# Nanobody design against PTS mannose transporter subunit IID

The target is PTS mannose transporter subunit IID from Bacillales, possibly just one domain of it.

Target sequence: MIALIVATHGEFSREIVKSAEMIFGKQDNLETITFLPGEGIEELKEKYLLAMKHLDTSKGVLFMTDLFGGSPFNVAASVVLDHEEMEVITGTNLPMLVECFARRRTDDLKTLVPAISQTAIEGVKTLSGSLSLNEEEGDL

Starting nanobody, numbered sequentially like the target: QVQLVESGGGLVQAGGSLRLSCAASGFTISDDFSAWYRQAPGKEREWVAAISGSGSRTKYADSVKGRFTISRDNAKNTVYLQMNSLKPEDTAVYYCYVLSPGDYWGQGTQVTVSA

Here is the predicted structure of the unmutated complex.
């Protein structure tokens, strides 16, 4: 199954994985990474490299991060650039993570990433109606 | 003081070329991951191109592959984006990013491609 590294500012990575496991069940081949106050980019990169040593990376690696352009994302991008079997996605939310748990055993990265991206967007709804930013802009 | 200064943007006709520059001062970019991003009006910022710290690996978004080239000149401490065969869809503010010492972003340079 595809290895997951869930990496975020602060403790969000740990807590959102706990929430997703409450919904879907306990997960193997997954690491949570925090980026804490006072930590630098070099420390964060070391955390990623150590996590990959503990994971089964033979089916690829997906970094799931919080903010586009934040340190967790940019350090992950620097790692992913050197590997074709790796990818990074931003905007991790609970629907995205649960869908990833459901699909990563059988999907490859090329199939998995577009699917969970769609699920993350579609998971944002209002009671009176829903409108995705991508749907309104015509950008899919 | 650490600074990233972008230049080379402007107005160009479709099919034309521009070369964007991102000059770093106060640090050396030769060991750092660098990338170009862009943001069109009303769109989310998107990744365009990246170059590894060693400069040995480059990667491009599918929309620009074969038309754009990222490069680095260590002697000038500068990252470049050569943009060829420009299309109106390439109209955006282009942002330089360098991973060290602290996730530096440039202020952006406007590229406008007229039909």

All structures here are modeled, so every effect on binding is a prediction, not a measurement.

## The binder's CDR loops

For the Ile51Leu + Tyr97Phe variant, predicted affinity falls relative to the starting design. The mutations rearrange a hydrophobic side chain in CDR2 and remove a hydroxyl in CDR3. Neither design docks reliably, so contacts cannot explain the drop, and the start remains the running best.

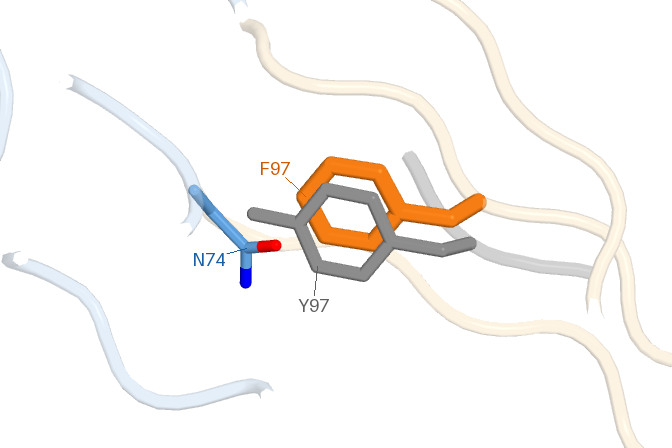
Tyr97Phe with target Asn74, showing the old side chain in gray, the new one in orange and target residues in blue. Each close-up shows one of several predicted models, with close polar atoms joined by dashes; the discussion ignores those that don't recur across predictions.

Flag on Arg57Lys + Asp103Thr: possible affinity loss in the model. CDR2 keeps its positive charge and CDR3 loses a negative one, but there is still no dependable placement to interpret.

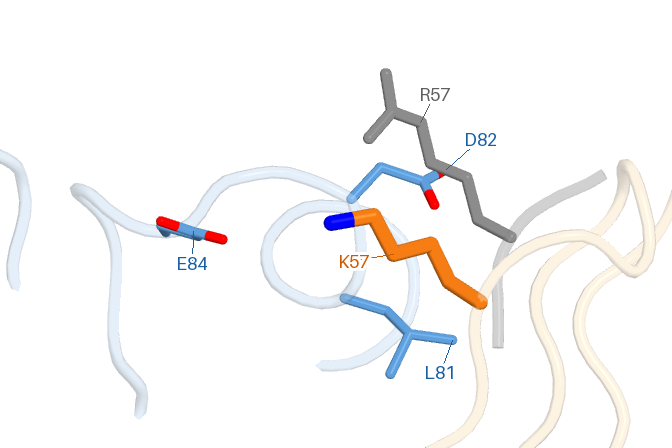
Arg57Lys with target Leu81, Asp82 and Glu84.

Phe33Ala + Thr58Ile + Tyr97Arg appears to impair predicted binding. It removes aromatic rings from CDR1 and CDR3 and makes CDR2 more hydrophobic. Docking stays uncertain, leaving the cause open.

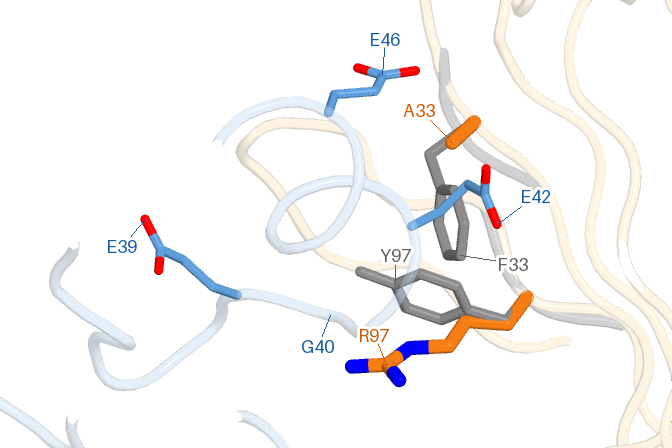
Phe33Ala + Tyr97Arg with target Glu39, Gly40, Glu42 and Glu46, the old binder laid onto the new pose.

With Gly53Lys + Ser56Arg + Pro101Lys on the binder, predicted affinity increases relative to the running best. A credible binding mode emerges, in which Lys101 of CDR3 forms a salt bridge with target Glu42, while Lys53 and Arg56 in CDR2 make no lasting contact. Added positive charge may suit this acidic surface, though no mutation is tested alone. All three are carried forward.

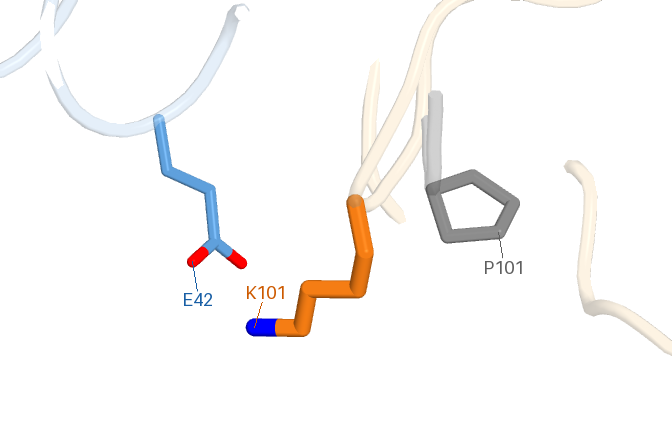
Pro101Lys with target Glu42, the old binder laid onto the new pose.

## CDR1 and CDR3 on the target helices

For Asp32His + Phe33Met, predicted affinity falls sharply. In the running best, Asp32 pairs with target Lys45, and Phe33 lies against target Asn74, Ala77, Ser78 and Leu81. The variant has no clear binding mode. A flexible methionine may cover this helix less well than a flat ring, but its effect cannot be separated from the lost charge.

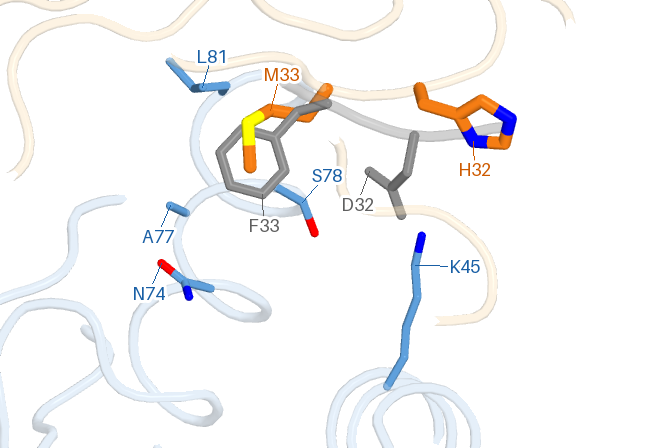
Asp32His + Phe33Met with target Lys45, Asn74, Ala77, Ser78 and Leu81.

Flag on Leu99Ile + Ser100Phe: possible affinity loss, as modeled. Leu99 rests on target Ile41, which Ser100 only grazes, and the mutated binder no longer docks convincingly. Branching closer to the backbone at position 99 may spoil that hydrophobic fit, although the new ring could also contribute.

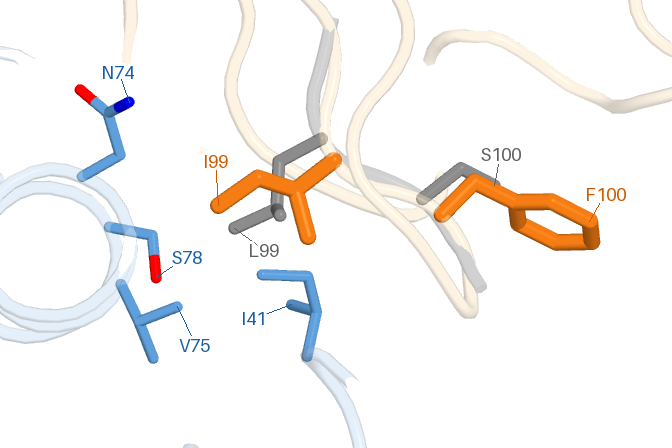
Leu99Ile + Ser100Phe with target Ile41, Asn74, Val75 and Ser78.

Phe33Tyr + Asp103Glu appears to improve predicted binding. Tyr33 keeps the ring's contacts with target Ala77, Ser78 and Leu81 but loses Asn74. Glu103 still lies against target Ile41, and now also touches and hydrogen-bonds to Ser71, plausibly because it is one carbon longer. The pair joins the running best.

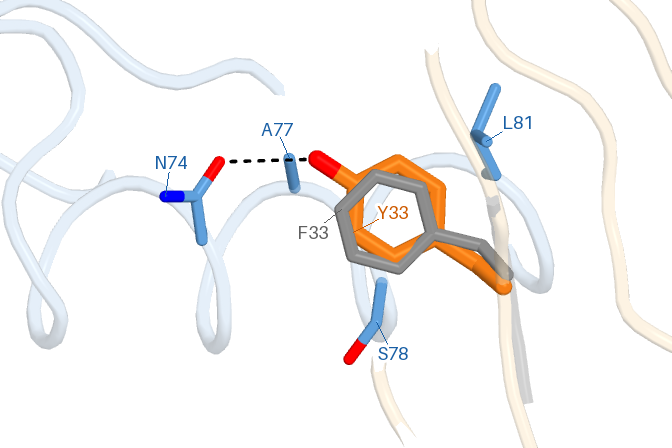
Phe33Tyr with target Asn74, Ala77, Ser78 and Leu81.

## CDR2 and the CDR3 edge

With Ile51Val + Arg57Thr + Ser100Phe, predicted affinity roughly matches the running best. Arg57 contacts target Asp82 and forms a salt bridge with Glu84, whereas Thr57 leans on Leu81 and hydrogen-bonds to Asp82. Val51 skims target Leu81 as Ile51 does, and Phe100 finds no regular partner.

Elsewhere, binder Ser52 gains contacts with target Leu81 and Asp82, and binder Leu99 reaches target Val75, while binder Tyr37 leaves target Phe68. The gains and losses may cancel, and the mutations are not kept.

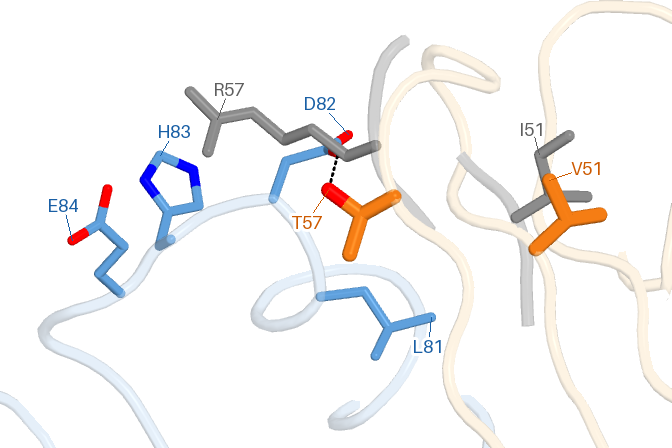
Ile51Val + Arg57Thr with target Leu81, Asp82, His83 and Glu84.

For Ala50Gly + Arg57Tyr + Lys101Arg + Glu103His, predicted affinity falls steeply and docking becomes unreliable. In the running best, Ala50 only brushes target Leu81, and Lys101 now only brushes target Ile41 and Glu42. Replacing Glu103 and Arg57 puts more at stake, namely the bonds to target Ser71 and Glu84, but blame cannot be assigned.

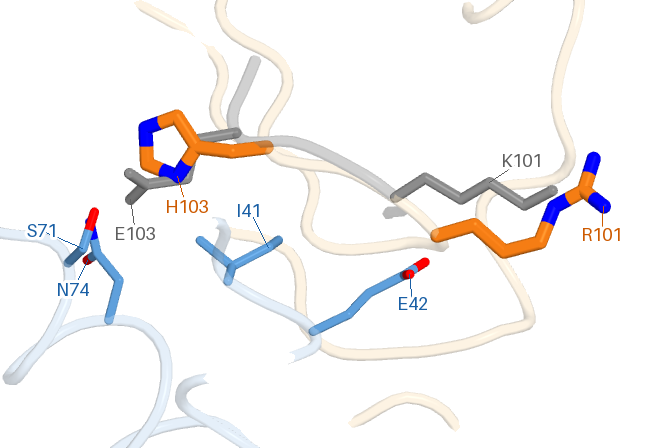
Lys101Arg + Glu103His with target Ile41, Glu42, Ser71 and Asn74.

## The surface around target Ile41 and Lys45

Flag on Asp32Ile + Ser100Gln: possible no-op for predicted affinity. The salt bridge from Asp32 to target Lys45 disappears, and neither new side chain holds a contact. Binder Trp47 gains target Phe73, Ser52 again engages target Leu81 and Asp82, and Tyr37 loses target Phe68. The salt bridge therefore seems replaceable. The running best is unchanged.

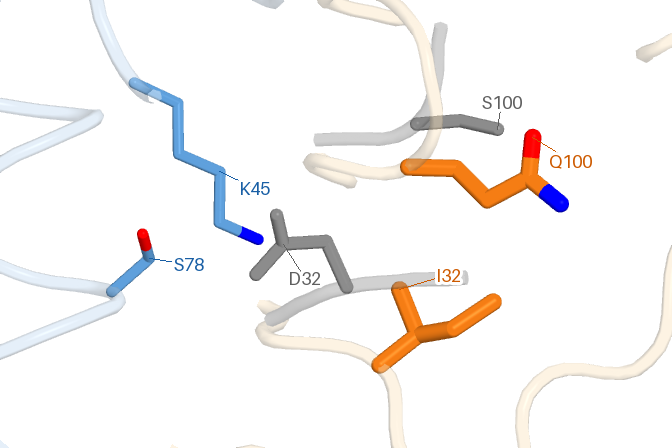
Asp32Ile + Ser100Gln with target Lys45 and Ser78.

Tyr33Phe + Arg57Lys + Tyr97Trp + Leu99Tyr appears to impair predicted binding severely, leaving no trustworthy placement. Phenylalanine at 33 has already supported docking, and lysine preserves the charge at 57. Suspicion thus falls on the larger side chains replacing Tyr97 and Leu99, which may crowd their target partners, Asn74 and Ile41.

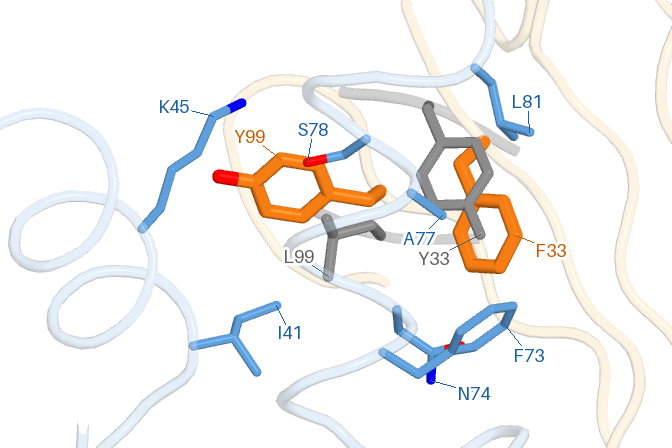
Tyr33Phe + Leu99Tyr with target Ile41, Lys45, Phe73, Asn74, Ala77, Ser78 and Leu81.

With Leu99Tyr + Lys101Ile, predicted affinity decreases greatly and the binding mode is again unresolved. Leu99's contact with target Ile41 is disturbed, and a positive charge near target Glu42 is removed. Each replacement of Leu99 has accompanied a loss, suggesting that its shape matters, though none is isolated.

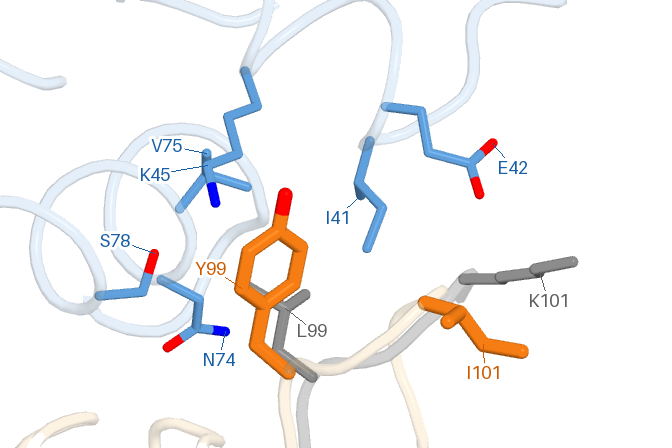
Leu99Tyr + Lys101Ile with target Ile41, Glu42, Lys45, Asn74, Val75 and Ser78.

For Asp32Pro + Tyr33His + Arg57Ser, predicted affinity drops far below the running best, with no reliable docking. The salt bridges to target Lys45 and Glu84 both go, although earlier variants absorb each loss separately. Proline may distort CDR1, and the smaller, more polar histidine may cover target Ala77 and Leu81 poorly.

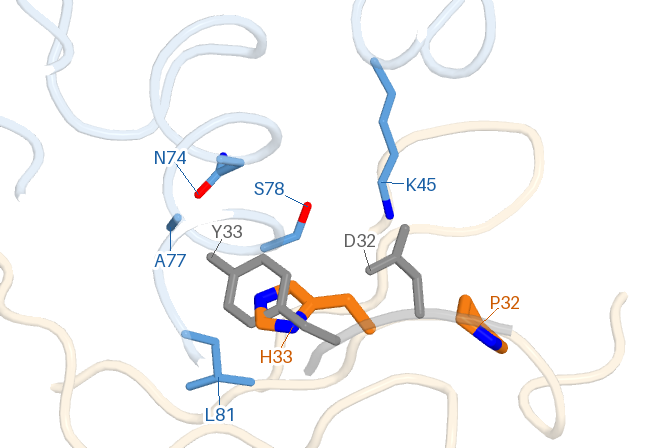
Asp32Pro + Tyr33His with target Lys45, Asn74, Ala77, Ser78 and Leu81.

Flag on Asp32Gln + Gly102Ala: possible affinity gain in the model. Gln32 gives up the salt bridge to target Lys45 without finding another partner, and Ala102 grazes target Ile41 just as glycine does. In CDR2, Ser52 contacts target Leu81 and hydrogen-bonds to Asp82, which also gains a backbone hydrogen bond from binder Lys53. Binder Tyr37 loses target Phe68.

Similar shifts occur in the two level variants, so the contacts explain the gain only partly. Alanine may also stiffen CDR3. Both mutations are carried forward.

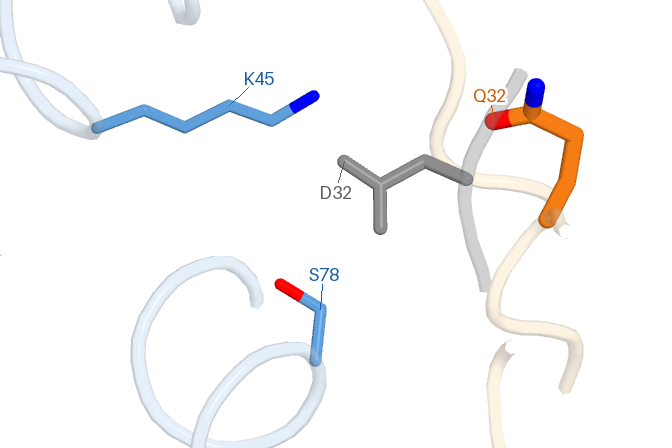
Asp32Gln with target Lys45 and Ser78.

## CDR2 beside target Asp82

Ala50Thr + Lys53Ser + Tyr97Gln + Ser100Arg appears to impair predicted binding heavily, and no convincing complex forms. In the running best, Ala50 skims target Leu81, Lys53 touches Ser78 and bonds to Asp82, Tyr97 lies on Asn74, and the Ser100 backbone bonds to Lys45. Losing the ring at 97 or placing arginine near that target lysine could each be costly.

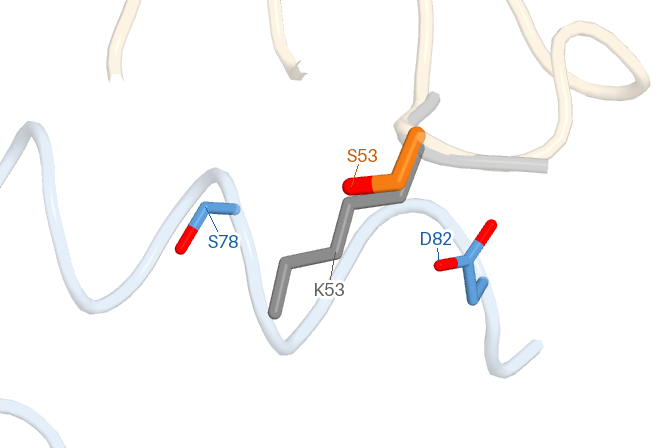
Lys53Ser with target Ser78 and Asp82.

With Ser54Arg + Ala102Leu, predicted affinity decreases sharply. Ser54 hydrogen-bonds to target Asp82 through both backbone and side chain. Arg54 holds no contact despite its complementary charge, and binder Lys53 also loses its bond to Asp82. Leu102 still only grazes target Ile41, so the likelier cause is disruption of a close fit that suits a small hydroxyl side chain.

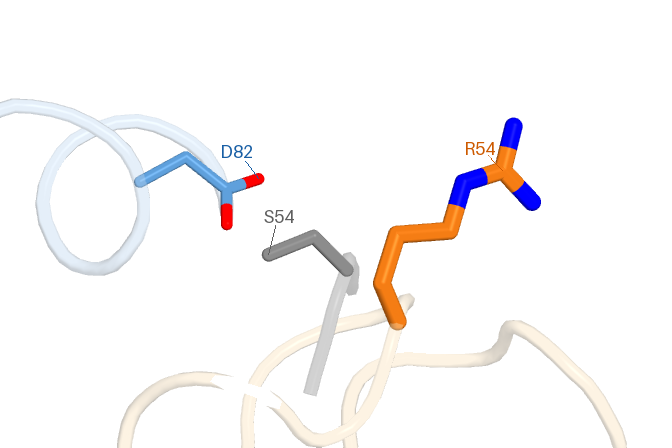
Ser54Arg with target Asp82.

For Ser54Arg + Tyr97Thr, predicted affinity again falls steeply, this time without a dependable binding mode. The variant removes both the serine that bonds to target Asp82 and the ring that covers target Asn74. A second large loss with Arg54 strengthens the case for serine, though Thr97 may share responsibility.

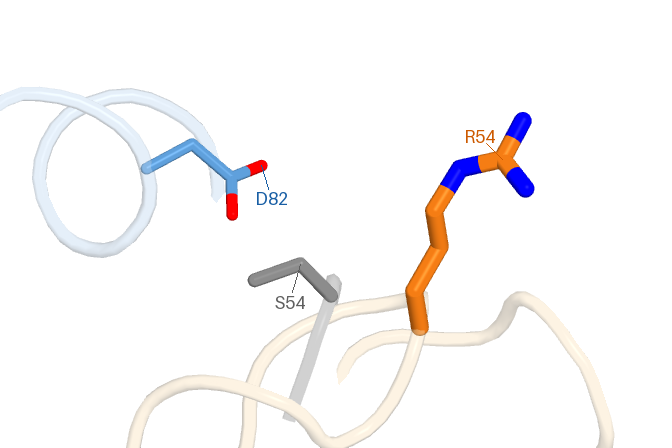
Ser54Arg with target Asp82.

Flag on Thr28Ser + Asp31Gly + Arg57Ser + Ser100Ala: possible affinity gain, as modeled. Positions 28 and 31 in CDR1 hold no target contact before or after. Ser57 trades arginine's contacts with target Leu81, Asp82 and Glu84 for a hydrogen bond to the Leu81 backbone. Ala100 keeps the backbone bond to target Lys45, while Lys53 loses its bond to target Asp82.

These contacts do not account for the gain. Arg57Ser also occurs in a much weaker variant, so it cannot be credited by itself. All four mutations are kept.

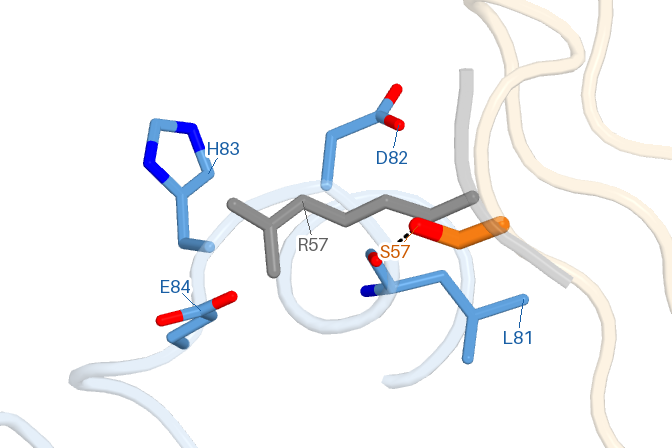
Arg57Ser with target Leu81, Asp82, His83 and Glu84.

## The whole interface

That variant is the best overall. It is predicted to bind far better than the start, with moderate confidence in the modeled interface.

Final nanobody: QVQLVESGGGLVQAGGSLRLSCAASGFSISGQYSAWYRQAPGKEREWVAAISKSGRSTKYADSVKGRFTISRDNAKNTVYLQMNSLKPEDTAVYYCYVLAKAEYWGQGTQVTVSA

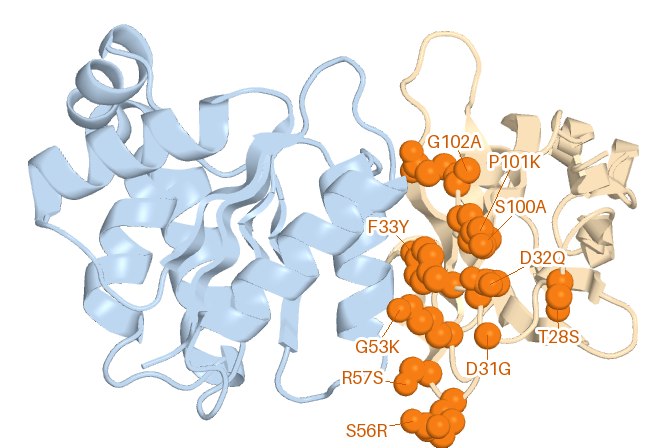
The final complex, with the target in pale blue, the binder in pale orange and side chains that differ from the start as orange spheres.

## What the target wants

The predictions favor aromatic and hydrophobic coverage of the target helices. Binder position 33 suits tyrosine or phenylalanine against target Ala77, Ser78 and Leu81. Tyr97 covers target Asn74, and Leu99 fits against Ile41, Lys45 and Val75. The framework contributes too, although it is never varied: Trp47 lies on target Phe68 and Phe73, while Tyr37 touches Gly69 and hydrogen-bonds to Asn74.

Around target Leu81 and Asp82, the models favor small polar side chains. Binder Ser52 and Ser54 bond to Asp82, and Ser57 bonds to the Leu81 backbone, with Lys59 resting on the same leucine. In CDR3, glutamate at 103 reaches target Ser71, and position 100 bonds to target Lys45 through its backbone, so alanine suffices.

The predictions argue against arginine at 54, replacing Tyr97 or Leu99, and giving up the six-membered ring at 33, although all these changes come bundled with others. Salt bridges to target Glu42, Lys45 and Glu84 appear along the way, yet none remains in the best model, where close packing and hydrogen bonds carry the interface.